The target is a MarR-family transcriptional regulator from Nocardiopsis, or possibly one domain of it. The binding site spans several helices and their connecting loops, mixing nonpolar patches with charged side chains, many of them arginines.

Target sequence: MIVSMAQDRASEPSEHPDPKLVAELGVIPRLEVYFRRIRTDMPEDVAAVFAEHGLTARHGGVLAQLAVVRSIAVGDLAERMAVSMPTASELAGDLRRAGLVVAEEDPDNRRRTLLSLATDYRPSVEALVAARAAPLRRAMERLTERDRAGFAAGLRAWAEELRDR

Starting minibinder sequence: GLREEARRRARELAEVLERLRAGDPAAYLELEAAEQRLYRAYKRLQRAGELDPELARRIRRLFFLAVFRGMKNPEGERAFDRAVAEELR

Structure prediction before any mutation:
């Protein structure tokens, strides 16, 4: 069996994964679920819209981005989410049709479309984002200033590597 | 056709959801891709006017379960299990 043969040849140290790196990367699947899924109570009004319109986790990601800004151009949204411009446009369009997002022409650049949360849903979406962020916020509060800065720098470095993909 | 493709993608997502409930770590990595493949198939059906009400309901329920990963109470857990089992039949 291929797996068995690979294990037998693991006596070559240069081909062994660094055990520390393997352990550190082992949390990534859980973090990815946290980053991409809503695991806390979703406000009833937002959940009903998701059910009615067949919205997905990526749509939830768009709402999370919009909750932390007043508005954002579609191109900037695509960059923040690491998705293509057509994908960002499609997600925004679905959310607009569902009544969760409004789109307006940028008054300072008529070639840009600005997205924002619909006024009626902003409090519910902000509450959802705050609840989702609570575990991370609590983790950050337990770190020293130095460790928090290192964590932030590591996150930025990681995000930059993903942006170039 | 388009309906057969969408049913195939729905089964794929239901299988990932079942593994996620069972604690399989690999399911976490596969969830977004399975969801997006079904989303694409769903949009193609919609654009083609071939999205019948019953298929639409089943697909949207799977999206909802993928976002929330089920309920936080015994009744919600059973509802999740029934929905996934129905799709995998």

Every structure and outcome here is a computed prediction, and none comes from an assay. All edits are to the binder, and each trial is made on, and compared with, the best design so far.

How do Gln36 to Trp and Gly70 to Leu affect complex formation? It is predicted to be disfavoured. In the binder's second helix, Gln36 rests against the target's Arg58, and the larger Trp also reaches Thr87 and Leu91. Loop position 70 has no steady contact either way, but binder Lys72 loses its salt bridge to target Asp41. Replacing a flexible glycine may disturb the loop, though the two edits cannot be judged separately here. Neither is kept.

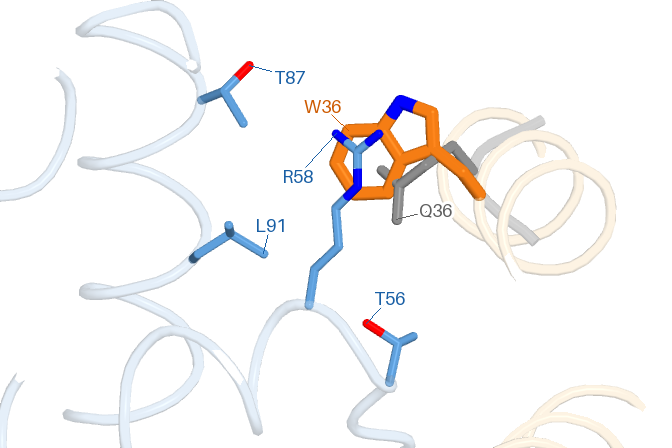
Gln36 to Trp beside target Arg58, Thr87 and Leu91, with the old side chain gray, the new one orange and target residues blue. These views use one predicted model apiece and draw its polar contacts as dashes; some don't hold up in repeat predictions, and the text doesn't count them.

Do Leu29 to His and Glu32 to Asp make the binder less effective? No, it is predicted to be more effective, and both edits carry forward. In the second helix, position 29 trades a faint contact with target Glu32 for one with Arg36. Binder Glu32 forms salt bridges with the target's Arg36 and Arg58, while the shorter Asp keeps only Arg58. New contacts may compensate: binder Tyr28 settles against target Arg36, and binder Arg69 gains hydrogen bonds to the target's Arg36 backbone and Arg39.

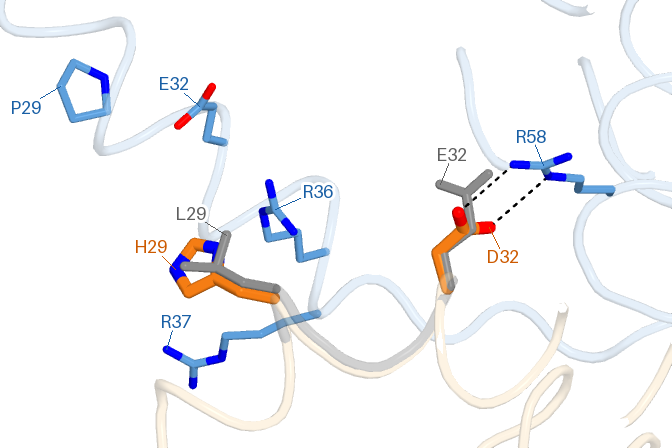
Leu29 to His and Glu32 to Asp with target Glu32, Arg36 and Arg58.

Would ordering Phe64 to Ser with Lys72 to Phe give you a better binder? No, a far worse one is predicted. From the third helix, Phe64 covers the target's Ala47 and Ala51, whereas small, polar Ser only grazes Ala51. In the loop, Phe72 leans on target Arg39, where Lys only brushes Arg39 and Asp41. Uncovering the nonpolar alanine patch is a plausible cost.

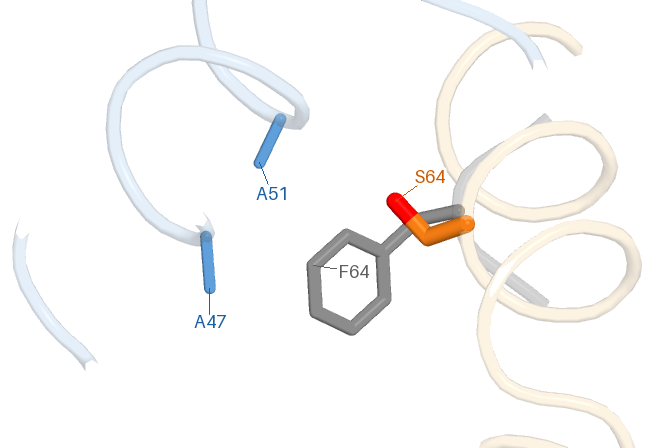
Phe64 to Ser with target Ala47 and Ala51.

What do Glu35 to Leu and Phe63 to Ile do to complex formation? It is predicted to be strongly disfavoured, and the variant cannot be placed reliably on the target. Beforehand, Glu35 in the second helix lies against target Thr56 and Ala57 and hydrogen-bonds to the Ala57 backbone, a bond Leu's side chain cannot make. Phe63 in the third helix covers target Gly54 and Thr56. Both grip the same short stretch, and either loss could matter.

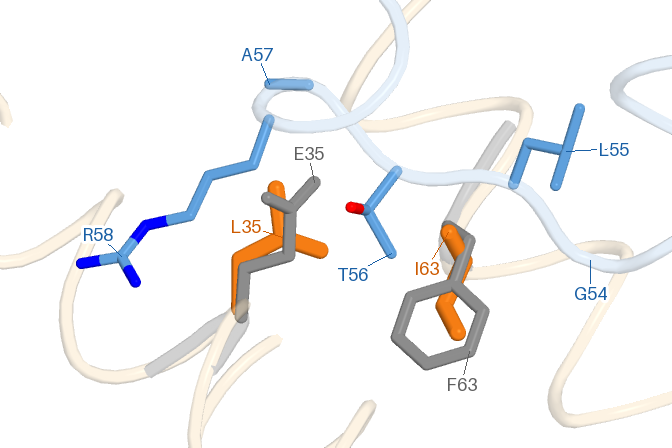
Glu35 to Leu and Phe63 to Ile, laid onto the earlier design's pose, with target Gly54, Thr56 and Ala57.

Do Gln36 to Glu and Arg47 to Tyr render the binder less effective? Yes, less effective, by prediction. Glu36 turns simple packing against target Arg58 into a salt bridge, but binder Asp32 loses its own, suggesting that the two acids compete. Farther along the second helix, Tyr47 offers target Glu90 only a hydrogen bond where Arg supplies a salt bridge.

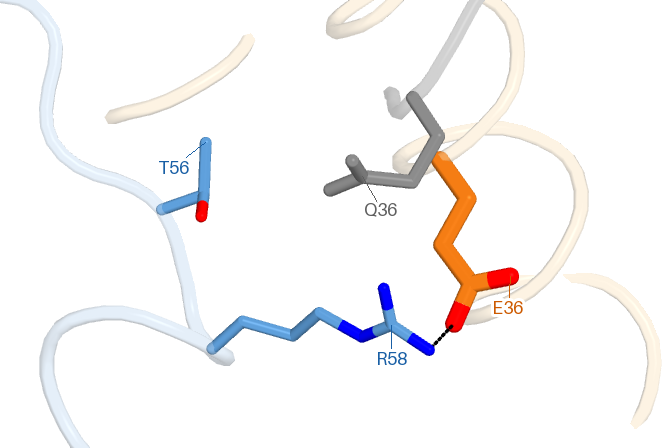
Gln36 to Glu with target Thr56 and Arg58.

Would Tyr28 to Ile with Tyr39 to Phe be a better binder to order? No, it is expected to be worse. Both sit in the second helix. Tyr28 lies against the target's Arg36 and Arg37, while Ile scarcely reaches Arg36. Phe39 retains Tyr's contacts with target Thr56 and His59 but loses Glu90 and, lacking a hydroxyl, the hydrogen bond to Asp94. Tyrosine's reach and polar tip seem to suit these charged surroundings.

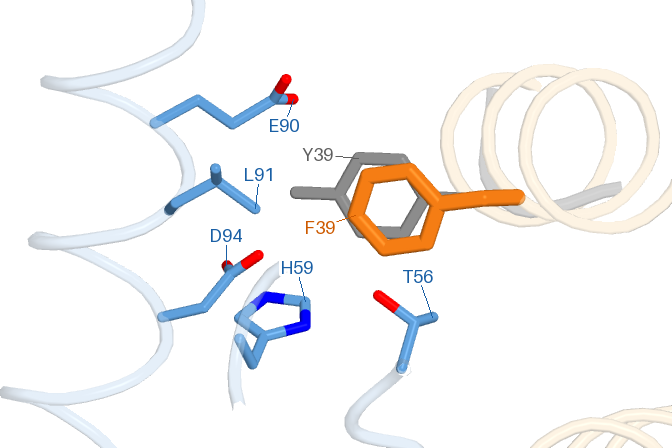
Tyr39 to Phe with target Thr56, His59, Glu90 and Asp94.

How does complex formation respond to Arg69 to Gly and Gly70 to Leu? It is predicted to be disfavoured. In the binder's loop, Arg69 hydrogen-bonds to the target's Arg36 backbone and to Arg39, while Gly makes no lasting contact. Position 70 merely swaps a light touch on target Arg39 for one on Arg37. The lost bonds or an altered loop shape could be responsible.

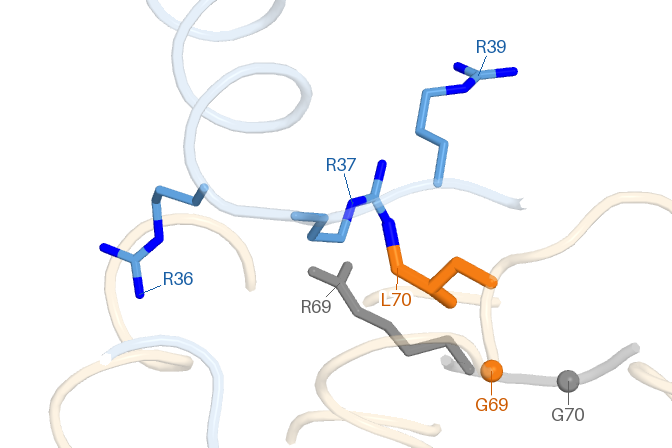
Arg69 to Gly and Gly70 to Leu with target Arg36, Arg37 and Arg39.

Is the binder less effective with Gln36 to Trp and Val84 to Ile? No, it is predicted to be more effective, and both edits are kept. Trp36 preserves Gln's contact with target Arg58 and adds Thr87, its broad ring suiting arginine's long side chain. Position 84, in the fourth helix, stays clear of the target. Trp is the likelier contributor, which casts suspicion on Leu70 in the first trial, although Ile84 could help within the binder.

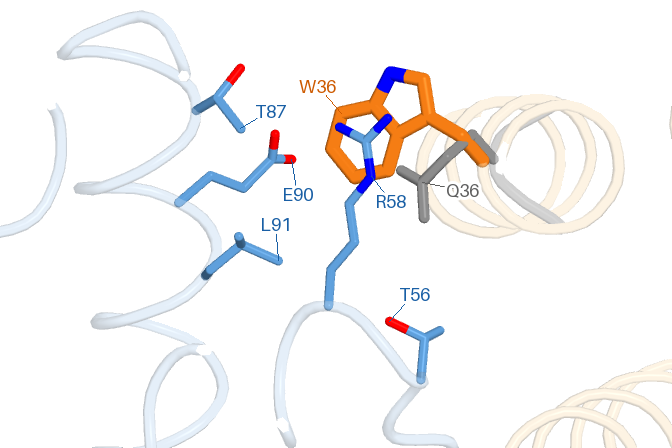
Gln36 to Trp with target Arg58, Thr87 and Leu91.

Would ordering Gly70 to Leu with Asn73 to Arg get you a better binder? No, the prediction is a worse one. Gly70 skims target Arg39, but neither new loop residue holds a contact, and binder Lys72 comes away from target Asp41. Leu70 again accompanies a setback, hinting that the loop needs glycine's flexibility.

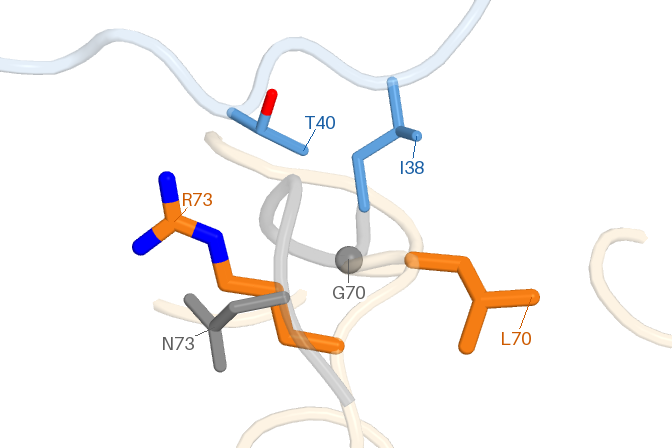
Gly70 to Leu and Asn73 to Arg with target Ile38 and Thr40.

What effect do Glu15 to Arg and Asp81 to Glu have on complex formation? They are predicted to leave it essentially unaffected, so neither is adopted. These positions, in the first and fourth helices, have no steady target contact before or after, which probably explains why even a charge reversal is tolerated.

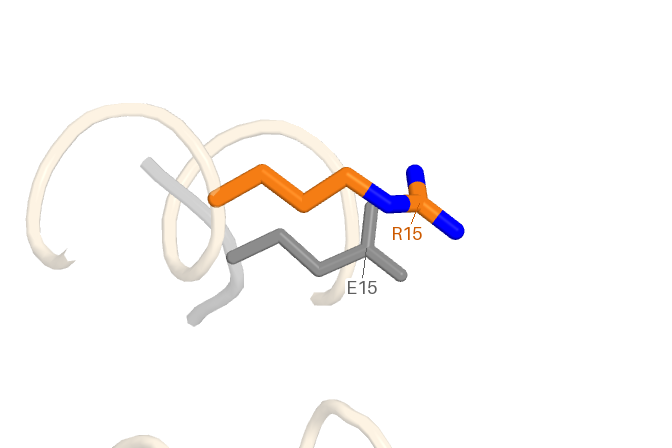
Glu15 to Arg, with no target residue close enough to be drawn.

Do Pro25 to Glu and Arg69 to Asn make the binder less effective? No, it is predicted to be about equally effective, and the best design so far stands. In the second helix, Pro25 only brushes target Arg36, while Glu meets Val33 and forms a salt bridge with Arg37. Loop residue Arg69 by now just grazes target Phe35, Arg36, Ile38 and Arg39, and Asn keeps light contact with the two arginines. The added bridge brings no evident net gain.

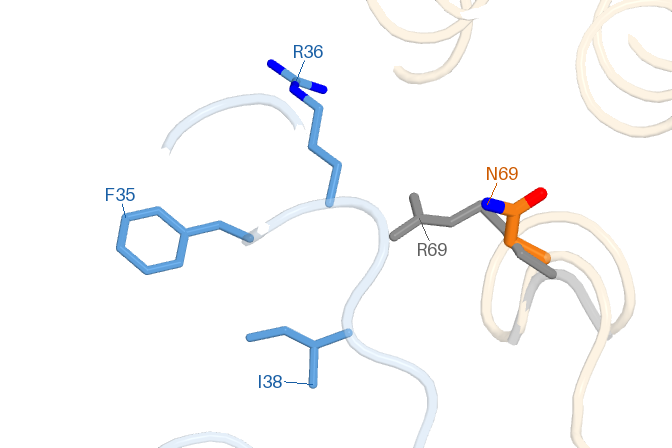
Arg69 to Asn with target Phe35, Arg36 and Ile38.

Would you get a better binder by ordering Phe64 to Arg with Val67 to Ala? No, a much worse one is expected. Charged Arg64 gives up Phe's hold on target Ala47 and Ala51. One helical turn away, Val67 nestles against the target's Phe50, Thr56 and Ala57, whereas Ala only skims Thr40. Together the edits appear to strip away much of the third helix's nonpolar packing.

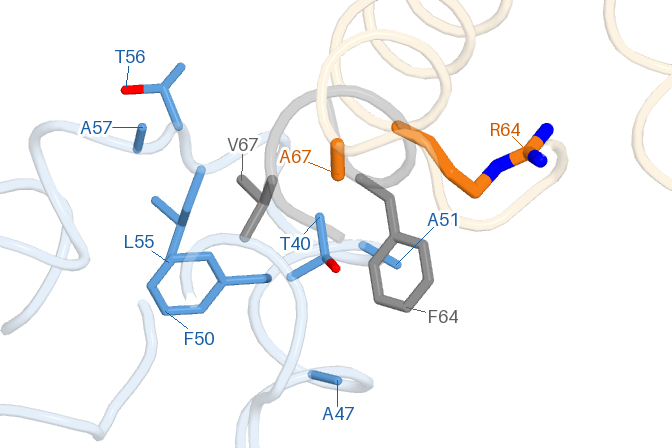
Phe64 to Arg and Val67 to Ala with target Ala47, Phe50, Ala51, Thr56 and Ala57.

What happens to complex formation with Trp36 to Gln and Gly70 to Ile? It is predicted to be strongly disfavoured. Gln36 still meets target Arg58 and adds a hydrogen bond to it, but loses Thr87. Ile70 gains a backbone hydrogen bond to target Arg39, while binder Lys72 leaves Asp41. The new bonds apparently cannot offset losing the ring, the glycine, or both.

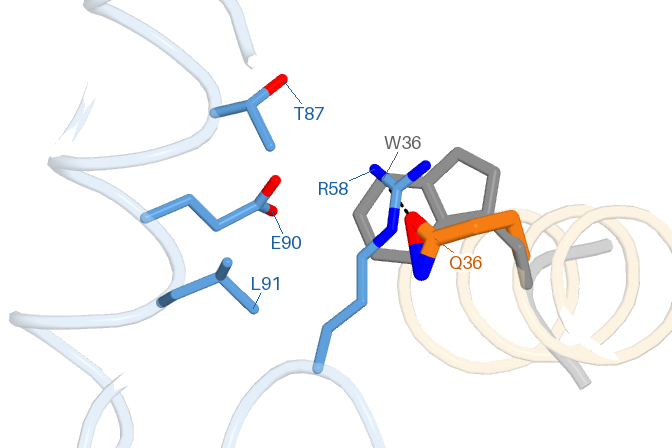
Trp36 to Gln with target Arg58, Thr87 and Leu91.

Do His29 to Ile and Trp36 to Gln leave the binder less effective? Yes, far less effective, as modelled. Ile29 loses His's slight contact with target Arg36, and Gln36 keeps Arg58 but not Thr87. The binder shifts, and its Arg69 sits near the like-charged target Arg39. Two large setbacks now share the removal of Trp36, supporting its value without isolating it.

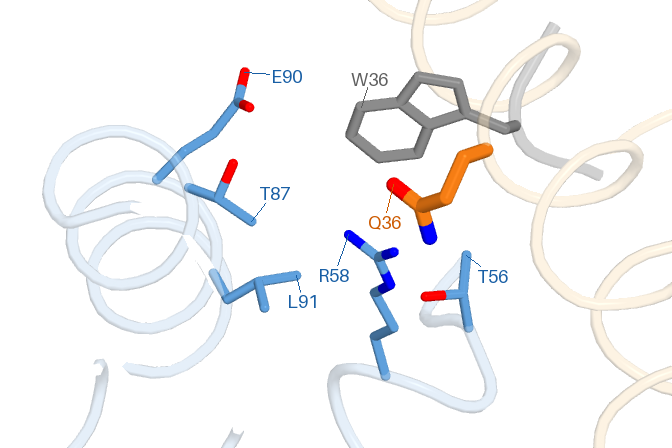
Trp36 to Gln with target Thr56, Arg58 and Thr87.

Would Phe68 to Pro with Met71 to Phe be a better binder to order? No, it is predicted to be far worse. Phe68, at the end of the third helix, presses on target Met42, while Pro only brushes Arg39 and Thr40. In the loop, Phe71 loses Met's backbone hydrogen bond to target Arg39. Binder Tyr39, Val67 and Lys72 also shed contacts, so proline may distort the helix as well as remove a ring.

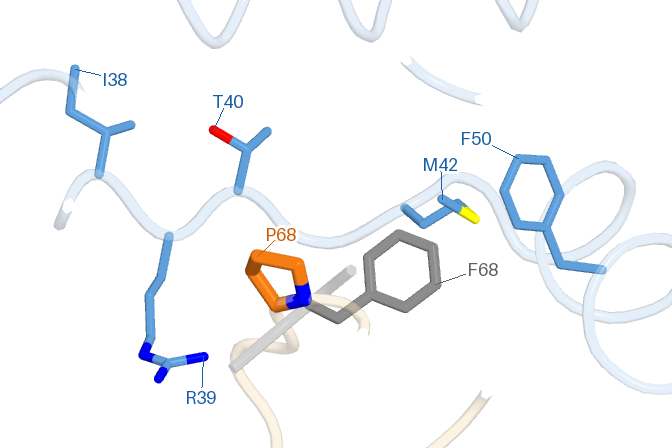
Phe68 to Pro with target Arg39, Thr40 and Met42.

How do Phe64 to Trp and Glu77 to Ala change complex formation? It is predicted to be disfavoured. Trp64 retains Phe's contact with target Ala51 but loses Ala47, so a bigger ring need not cover more. In the fourth helix, Ala77 gives up Glu's salt bridge to target Arg39. Either loss may contribute, and neither edit is kept.

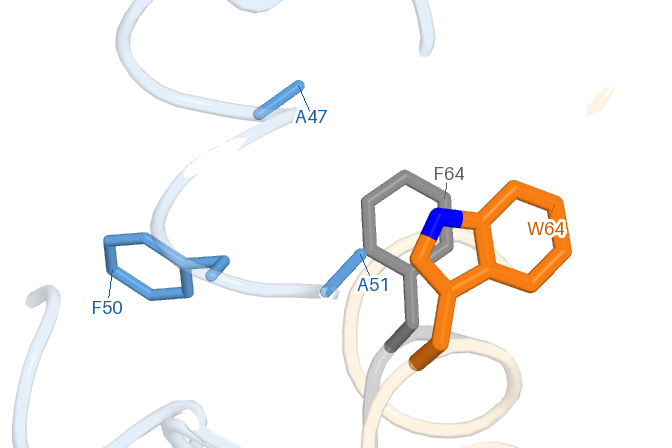
Phe64 to Trp with target Ala47, Phe50 and Ala51.

The best design overall carries Leu29 to His, Glu32 to Asp, Gln36 to Trp and Val84 to Ile. It is predicted to bind far better than the starting design, with a confidently modelled interface.

Final sequence: GLREEARRRARELAEVLERLRAGDPAAYHELDAAEWRLYRAYKRLQRAGELDPELARRIRRLFFLAVFRGMKNPEGERAFDRAIAEELR

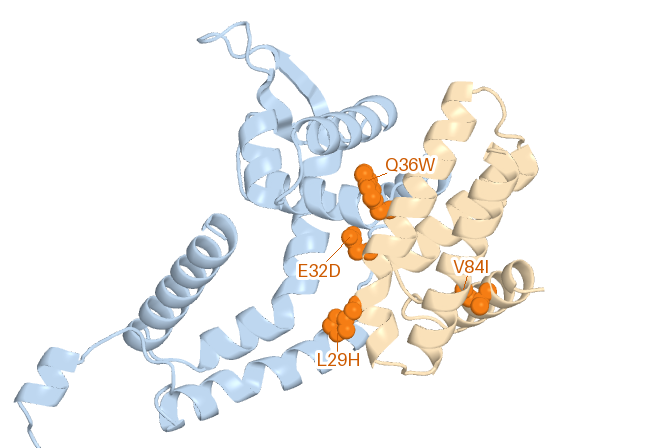
The final complex, with the target pale blue, the binder pale orange and side chains that differ from the start as orange spheres.

What does this target want from a binder? Because edits come in pairs, individual preferences remain inferences. The predictions favour nonpolar side chains on the third helix: Phe63 over target Gly54 and Thr56, Phe64 over Ala47 and Ala51, Val67 against Phe50, and Phe68 against Met42. On the second helix, they favour Trp36 across target Arg58 and Thr87, Tyr28 against Arg36, and polar groups at Glu35 and Tyr39 that hydrogen-bond to the target's Ala57 backbone and Asp94. Complementary charges complete the modelled interface, pairing binder Asp32, Lys43, Arg47 and Glu77 with target Arg58, Asp94, Glu90 and Arg39, respectively.

The predictions argue against shrinking or charging the nonpolar cluster, enlarging Phe64, putting proline at 68, adding a second acid beside target Arg58, or replacing Gly70 with a bulky residue. They favour preserving broad, close packing, since an extra hydrogen bond or salt bridge does not reliably improve a design.